# A helical minibinder against a Penaeus FAS1 domain protein

A surface rich in carboxylates, amides and exposed backbone is well solvated, so a binder must replace the interactions with water that it removes. This site on a FAS1 domain-containing protein from Penaeus mixes such polar groups with scattered nonpolar side chains. All structures and binding effects described here are computed, not measured.

Target sequence: MTTEAAVTSFVPERPAGVTLDGCSLFHIWNHAVRRQRTTAQANESPVRTLLSPDAFLMTNLVPQDAPHPLYSSQFTELCKQFLLDHMLDVSVDPNDPRVTSPGGLPASTLAANDVVFRKDSQGKITVNDNPVKEVETLSDGTVIYTIDNILFDYRQQIQEAFEKLMEEEASNYPLEGPPF

Starting binder: STPQEDDIRFYEKSIRENRQLIAKFRSALAAAPPGSGKARRLTKRIAMYEGWLREAQEGLAAAR

Modelled complex:
């Protein structure tokens, strides 16, 4: 089973009648992951740590009325890769002493990219040098880190996808101009 | 914490965040030209977040 097939097998279906936003998708994903762990018979999720970008950061990546690439069917693969790169299959305890070591605590995402958890002398936690705003440890040991940035180069990839969406809209609606 | 307490915190956070985002989008809608494509897109976006808010409220009631 490939990594992509494994992700698809545990990704919850979209709620009927609701078109998901990227930030809403991440919140739905977080909720579904938590619910799946309490019903292990149905849909066991491999996610043990969630690196959740701040919801307001997510909505500010594009103009408020513009289509968001992570919600577009054109960029389903980008959305899946984005989600996988913000999930770990190991539980990273914010109090793990390795987080304060000189090299920090390395881990791999479900998309096989590397992150490093560090805690500075003031007790502030970072993931790949991005500030962590809050940490919640769930009753099943799953840890949720709310981070003040998007990991890796996804800001650039999302911006490029947004530009493609706007080019397509301009060619489809020349008299009205772009939807933003 | 317990699974029930985890759920309550999750739904309370979701309610607060969705209300704030809905308010942000409604402010943008009020500034948009009536009948415009921008107004239509913002209306659709608000409805999406209102659906999420409703689900979070139902989840909170069930968790309590």
């Amino acid at each position: 089973m490939t990594t992509e097939a494994a992700v698809t097998s545990f990704v919850p279906e979209r709620p009927a009648g609701v078109t998901l936003d990227g930030c809403s998708l991440f919140h739905i994903w977080n909720h579904a992951v938590r619910r799946q762990r309490t019903t292990a018979q149905a849909n066991e999720s491999p996610v043990r740590t969630l690196l959740s970008p701040d919801a307001f950061l997510m909505t500010n990546l594009v103009p408020q009325d513009a289509p968001h690439p992570l919600y577009s069917s054109q960029f389903t693969e980008l959305c899946k890769q984005f989600l996988l790169d913000h999930m770990l299959d190991v539980s990273v305890d914010p109090n793990d002493p390795r987080v304060t070591s000189p090299g920090g605590l390395p881990a791999s995402t479900l998309a096989a990219n590397d992150v490093v958890f560090r805690k500075d002398s003031q007790g502030k936690i970072t993931v790949n040098d991005n500030p962590v705003k809050e940490v919640e440890t769930l009753s099943d040991g799953t840890v949720i880190y709310t981070i003040d940035n998007i990991l890796f180069d996804y800001r650039q990839q999302i911006q490029e996808a947004f530009e493609k969406l706007m080019e397509e809209e301009a060619s489809n609606y020349p008299l009205e101009g772009p939807p933003f | 914490s317990t699974p029930q307490e985890d759920d309550i915190r999750f739904y309370e956070k979701s309610i607060r965040e969705n209300r704030q985002l809905i308010a942000k989008f409604r402010s943008a809608l009020a500034a948009a030209p009536p009948g415009s494509g921008k107004a239509r897109r913002l209306t659709k976006r608000i409805a999406m977040y209102e659906g999420w808010l409703r689900e979070a409220q139902e989840g909170l009631a069930a968790a309590r």

Binder helix 1 runs from the target strand carrying Glu136, past target His31, to target Phe56 and Thr59. Helix 2 meets the target loops around Asp21 and Asp65. Each mutant is compared with the parent, meaning the best design so far.

## Helix 2 and the ends of the binder

K13L/K38N/R45K/E55F changes four binder residues. Lys13 pairs with target Glu134, Lys38 rests against Asp65, and Glu55 grazes Val18, while Arg45 pairs with Asp21 and hydrogen bonds to the backbone of Gln64 and Ala66. With these mutations, the parent is predicted to remain much the better binder. The mutant has no reliable modelled placement, and no single change can be blamed.

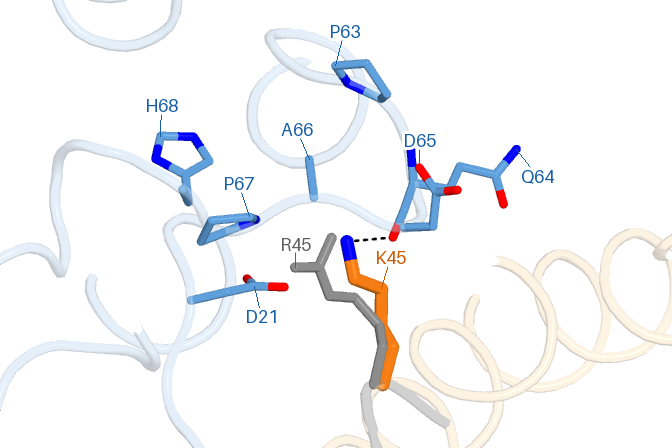
R45K near target Asp21 and Pro63 to His68, with the old side chain gray, the new one orange and target residues blue. These views use one predicted model apiece and draw its polar contacts as dashes; the text goes by what most predictions agree on, which may be fewer bonds.

E55K alone reverses the charge of the binder residue that grazes target Val18. Predicted affinity falls steeply, and no dependable complex emerges. So slight a contact does not explain the loss.

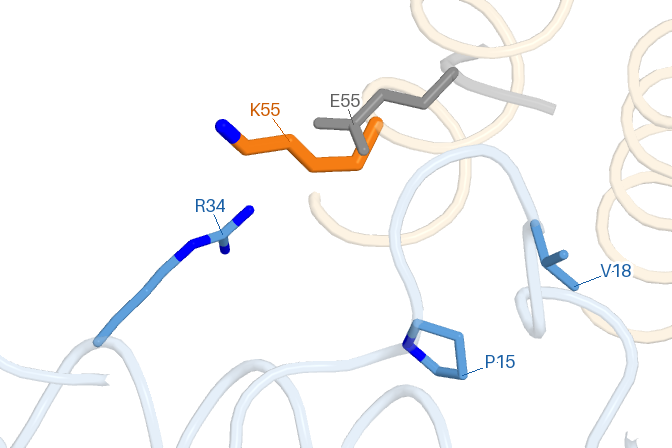
E55K with target Pro15, Val18 and Arg34.

S1V replaces the binder's first residue, which brushes target Thr137, Leu138 and Ser139. The modelled interface is worse than the parent's. Valine lies against Ser139, and a nonpolar group may suit this polar edge less well.

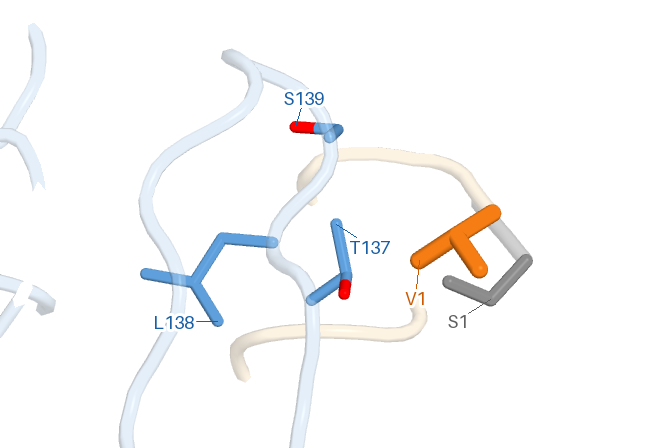
S1V beside target Thr137, Leu138 and Ser139.

R45K alone alters the binder arginine that links target Asp21 with the backbone of Gln64 and Ala66. It is predicted to make the design bind far better, and this mutant becomes the parent. Lysine keeps the backbone bonds but gives up Asp21. Elsewhere, binder Arg40 gains a salt bridge to target Glu169 and contact with Tyr173, while binder Lys24 and Arg41 lose hydrogen bonding to Thr59 and Asp65, respectively. The compact ammonium group may fit the loop's carbonyls better, letting helix 2 settle toward Glu169.

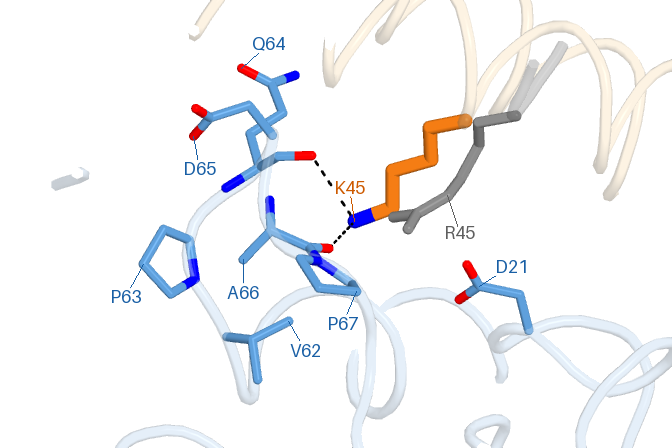
R45K with target Asp21 and Val62 to Pro67.

## The packing face and its margins

In F10W/Y11F/L21M/R41F, binder Phe10 starts against target Phe26, His27 and Asn30, Tyr11 near His31, and Leu21 against Phe56 and Thr59. Binder Arg41 pairs with Asp65 and Glu169. The parent is expected to outperform this mutant by a wide margin. No convincing binding mode is found; lost charge pairs or crowding on helix 1 could be responsible.

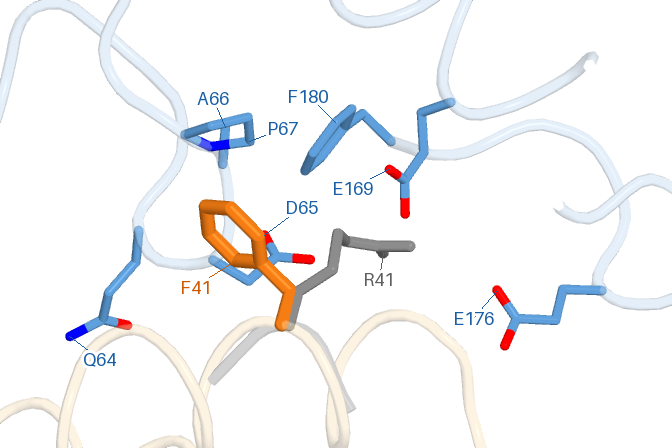
R41F, laid onto the parent's pose, near target Asp65, Glu169, Glu176 and Phe180.

M48Q changes a binder methionine that has no persistent target contact in the current parent. Predicted affinity stays about the same, and the parent is kept. Glutamine also finds no lasting partner, which probably explains the tolerance, although binder Pro3 now touches target Ser139.

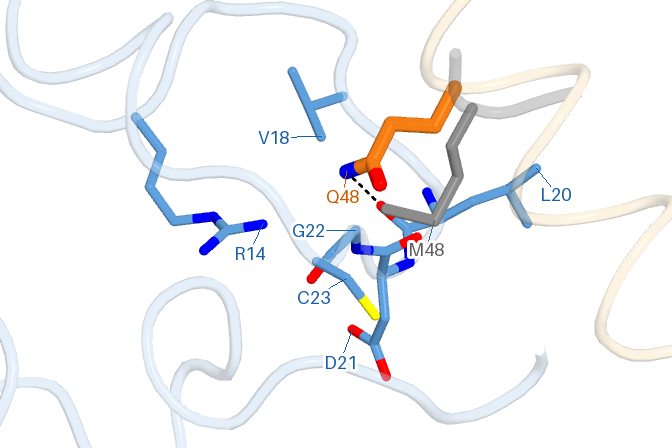
M48Q with target Val18, Leu20 and Asp21.

W52K removes the binder indole lying against target Val18, Thr19 and Asp21. The computed interface is far worse than the parent's, with no trustworthy placement. A flexible, charged lysine probably cannot replace the ring's broad packing surface.

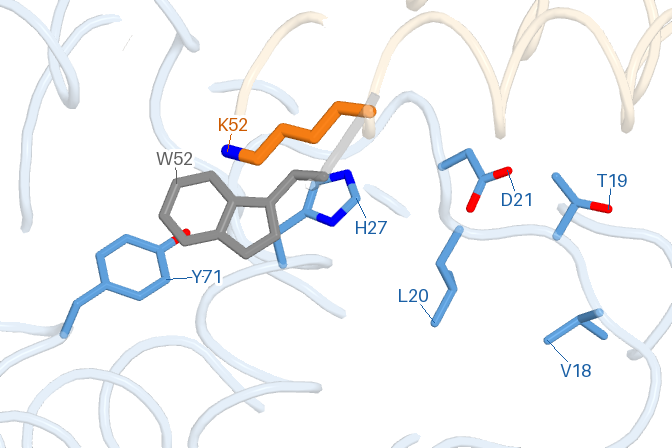
W52K among target Val18 to Asp21, His27 and Tyr71.

E5Q/I22V/K44R/M48Q changes four binder residues, none in steady contact with the target. Together they are predicted to improve binding, and all four pass into the new parent. Only Arg44 gains a direct partner, forming a salt bridge with target Glu169. Binder Lys13 and Lys24 also gain hydrogen bonds to target Thr146 and Thr59, and binder Glu17 meets Ala55. Arginine's longer reach is a plausible cause, but its effect is not isolated.

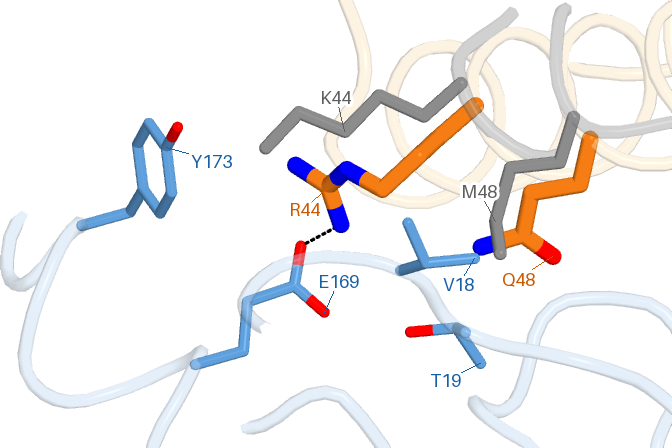
M48Q and K44R with target Val18, Thr19, Glu169 and Tyr173.

## The acidic patches and the Gln64 loop

S1Q/P3W/R9I/Y49A affects binder Ser1 and Pro3, which skim target Ser139, along with Arg9, paired with Glu136, and Tyr49, resting on Thr59. The parent is predicted to be the far stronger binder. The mutant cannot be placed with confidence, perhaps because it gives up both a salt bridge and an aromatic contact.

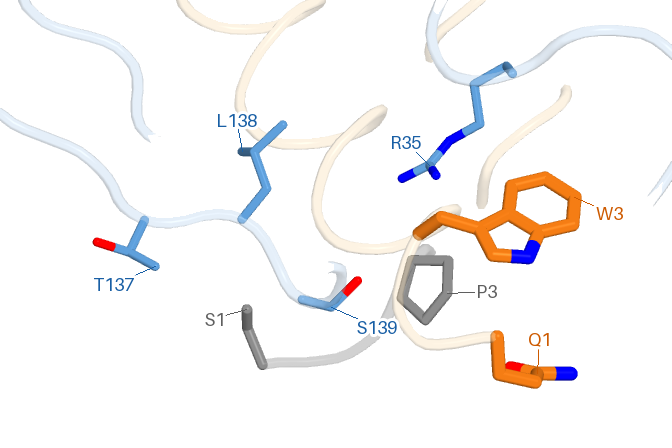
S1Q and P3W, laid onto the parent's pose, near target Arg35 and Thr137 to Ser139.

F10L/E17N/A28T/R41M replaces binder Phe10, which contacts target His27, Asn30 and His31; Glu17, against Ala55; Ala28, near Gln64; and Arg41, paired with Asp65. Affinity is expected to drop sharply. The binder shifts, bringing its Leu10 to target Leu138, Asn17 to Cys23 and Thr28 into a hydrogen bond with Gln64. Met41 still touches Asp65 but cannot pair with it, and binder Arg40 loses its bridge to Glu169. The new contacts apparently fail to make up for the old.

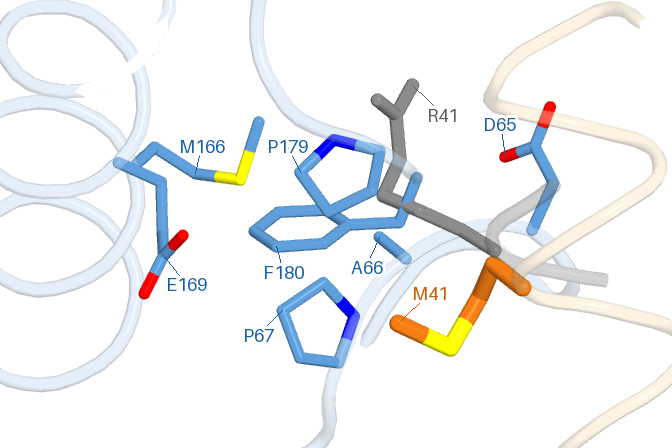
R41M with target Asp65, Pro67, Met166, Glu169 and Phe180.

P3E/R9Y/R44K/K45I alters peripheral Pro3 and three basic binder residues. Arg9 and Arg44 pair with target Glu136 and Glu169, and Lys45 bonds to the backbone of Pro63, Gln64 and Ala66. The predicted interface is much poorer, and its geometry is uncertain. Isoleucine's side chain cannot donate hydrogen bonds to the loop, one of several possible causes.

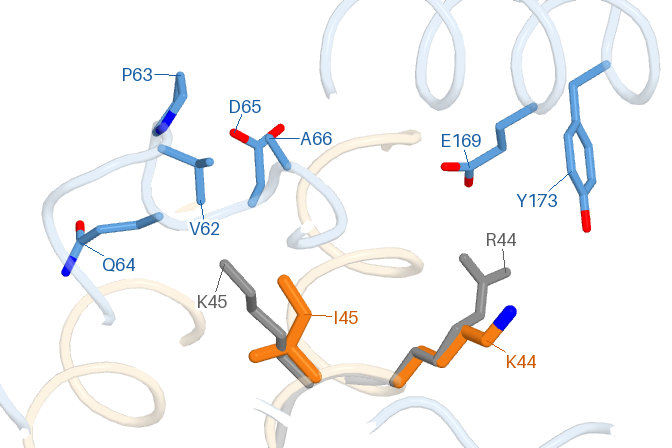
K45I and R44K, laid onto the parent's pose, with target Val62 to Ala66, Glu169 and Tyr173.

R40F replaces the binder arginine that bridges target Glu169 and Glu176 and leans on Tyr173. In the model, it makes the design bind far worse. Phenylalanine meets target Phe180 instead, and the binder moves, losing contacts at Ala55, Thr59 and Met166. The two glutamates seem to need a positive partner.

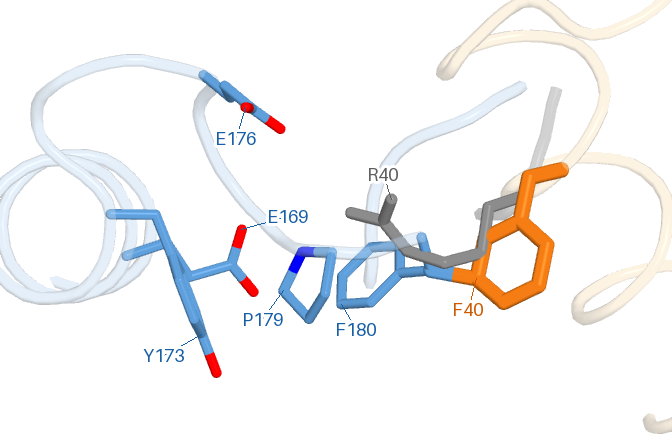
R40F near target Glu169, Tyr173, Glu176 and Phe180.

D6P/R9H/K13V/Y49H changes binder Asp6 and Lys13, hydrogen bonded to target Ser139 and Thr146, as well as Arg9, paired with Glu136, and Tyr49, against Thr59. The parent keeps a large predicted advantage, and the mutant finds no well-defined position. Polar contacts with the strands are probably lost, and proline may distort helix 1.

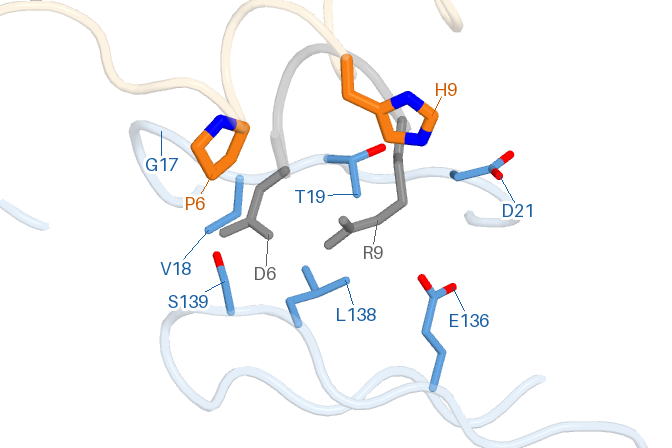
D6P and R9H with target residues including Glu136, Leu138 and Ser139.

E17L/L42K/R44K/K45Q alters binder Glu17, against target Ala55; Leu42, against Gln64 and Asp65; Arg44, paired with Glu169; and Lys45, bonded to the loop backbone. Computed affinity decreases greatly. In a shifted complex, binder Lys42 pairs with Asp65 and Gln45 bonds to the backbone of target Thr19, while Leu17 and Lys44 make only glancing contact. Releasing the loop backbone may contribute to the displacement.

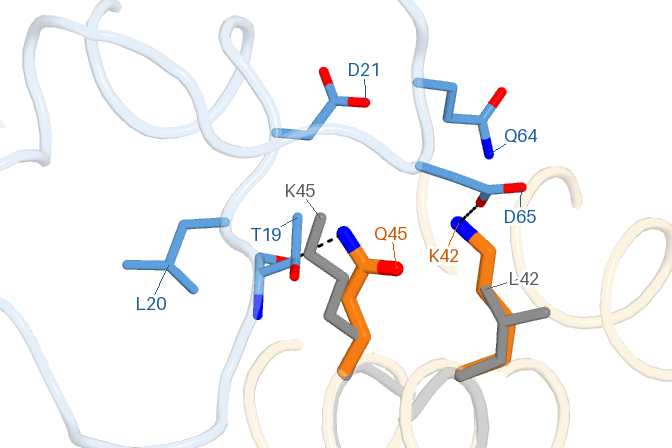
K45Q and L42K, with the parent laid onto the new pose, near target Thr19, Asp21, Gln64 and Asp65.

## Contacts with the target helices

F10M/L21D/K24R/K38E changes binder Phe10, against target His27, Asn30 and His31; Leu21, against Phe56 and Thr59; Lys24, bonded to Thr59 and Asn60; and Lys38, beside Asp65. The modelled interface is far worse, with no reliable arrangement. Carboxylates placed next to nonpolar Phe56 and acidic Asp65 are both plausible liabilities.

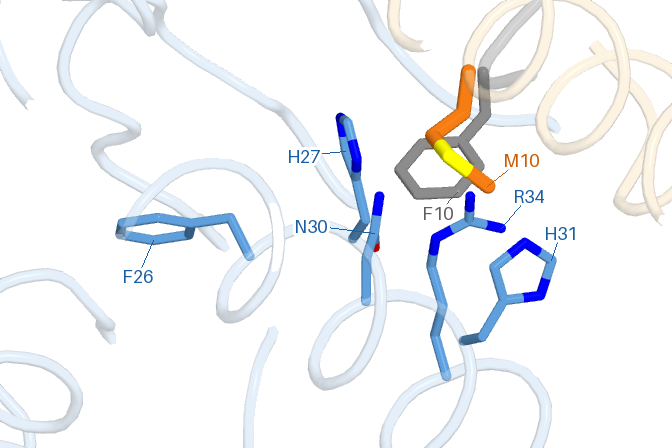
F10M, laid onto the parent's pose, with target Phe26, His27, Asn30, His31 and Arg34.

R40L puts an aliphatic residue where the binder's arginine engages target Glu169, Glu176 and Tyr173. It is predicted to weaken binding greatly. Leucine makes no lasting contact, and binder Phe10 and Tyr11 lose target His27 and His31, respectively. As with phenylalanine, the missing charge is the likely reason.

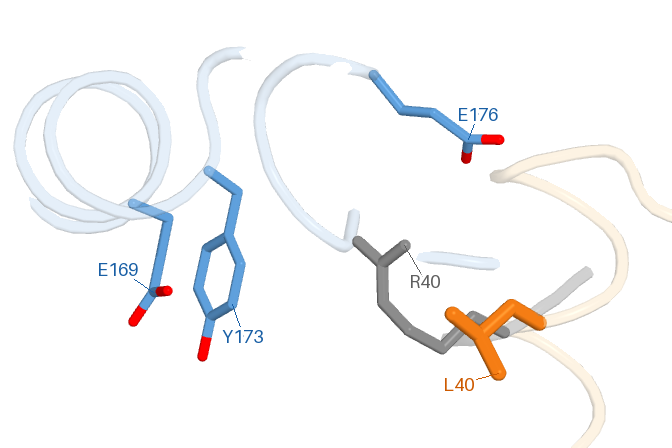
R40L with target Glu169, Tyr173 and Glu176.

L21F enlarges the binder leucine seated on target Phe56 and Thr59. The parent is expected to remain by far the better binder. Phenylalanine keeps both partners and adds Gly22 and Ala55, but the binder shifts, breaking the links from its Asp7 to target Arg34 and its Lys13 to Thr146. The ring is probably too bulky to fit without moving helix 1.

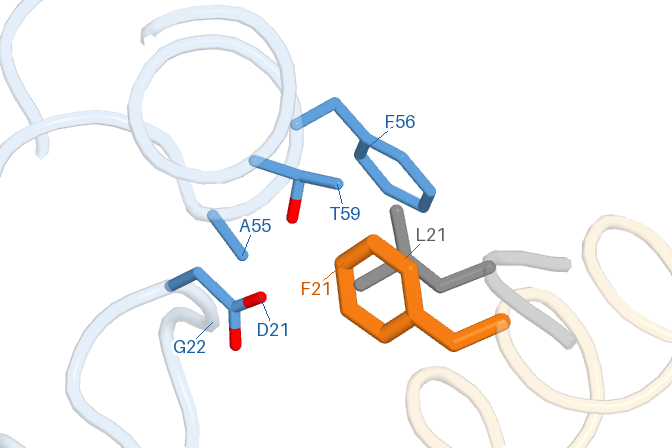
L21F among target Asp21, Gly22, Ala55, Phe56 and Thr59.

## The whole interface

The best design carries E5Q/I22V/K44R/R45K/M48Q. It is predicted to bind far better than the starting binder, and its interface is modelled with confidence.

Final binder: STPQQDDIRFYEKSIRENRQLVAKFRSALAAAPPGSGKARRLTRKIAQYEGWLREAQEGLAAAR

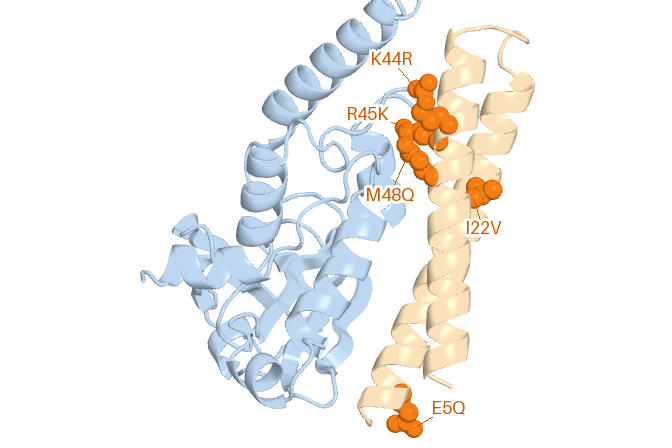
The final complex, with the target pale blue, the binder pale orange and side chains that differ from the start as orange spheres.

The predictions favor a basic helix 2. Single mutations support lysine over arginine at binder position 45, facing the backbone of target Pro63, Gln64 and Ala66, and arginine at 40, facing Glu169 and Glu176. They also support a medium-sized leucine at 21, against target Phe56 and Thr59, and tryptophan at 52, which finally rests on Ser24 and Tyr71.

Other contacts have support only from combined mutations. Binder Arg41 and Arg44 pair with target Asp65 and Glu169. On helix 1, aromatic Phe10 covers target His27, Asn30 and His31, while charged Asp6, Arg9 and Lys13 engage Ser139, Glu136 and Thr146.

Binder position 48 accepts either methionine or glutamine. The predictions disfavor nonpolar residues at 40, an aromatic ring at 21, lysine at 52 or 55 and, less strongly, valine at 1. They also argue against gaining a local contact at the cost of shifting the binder away from its other partners.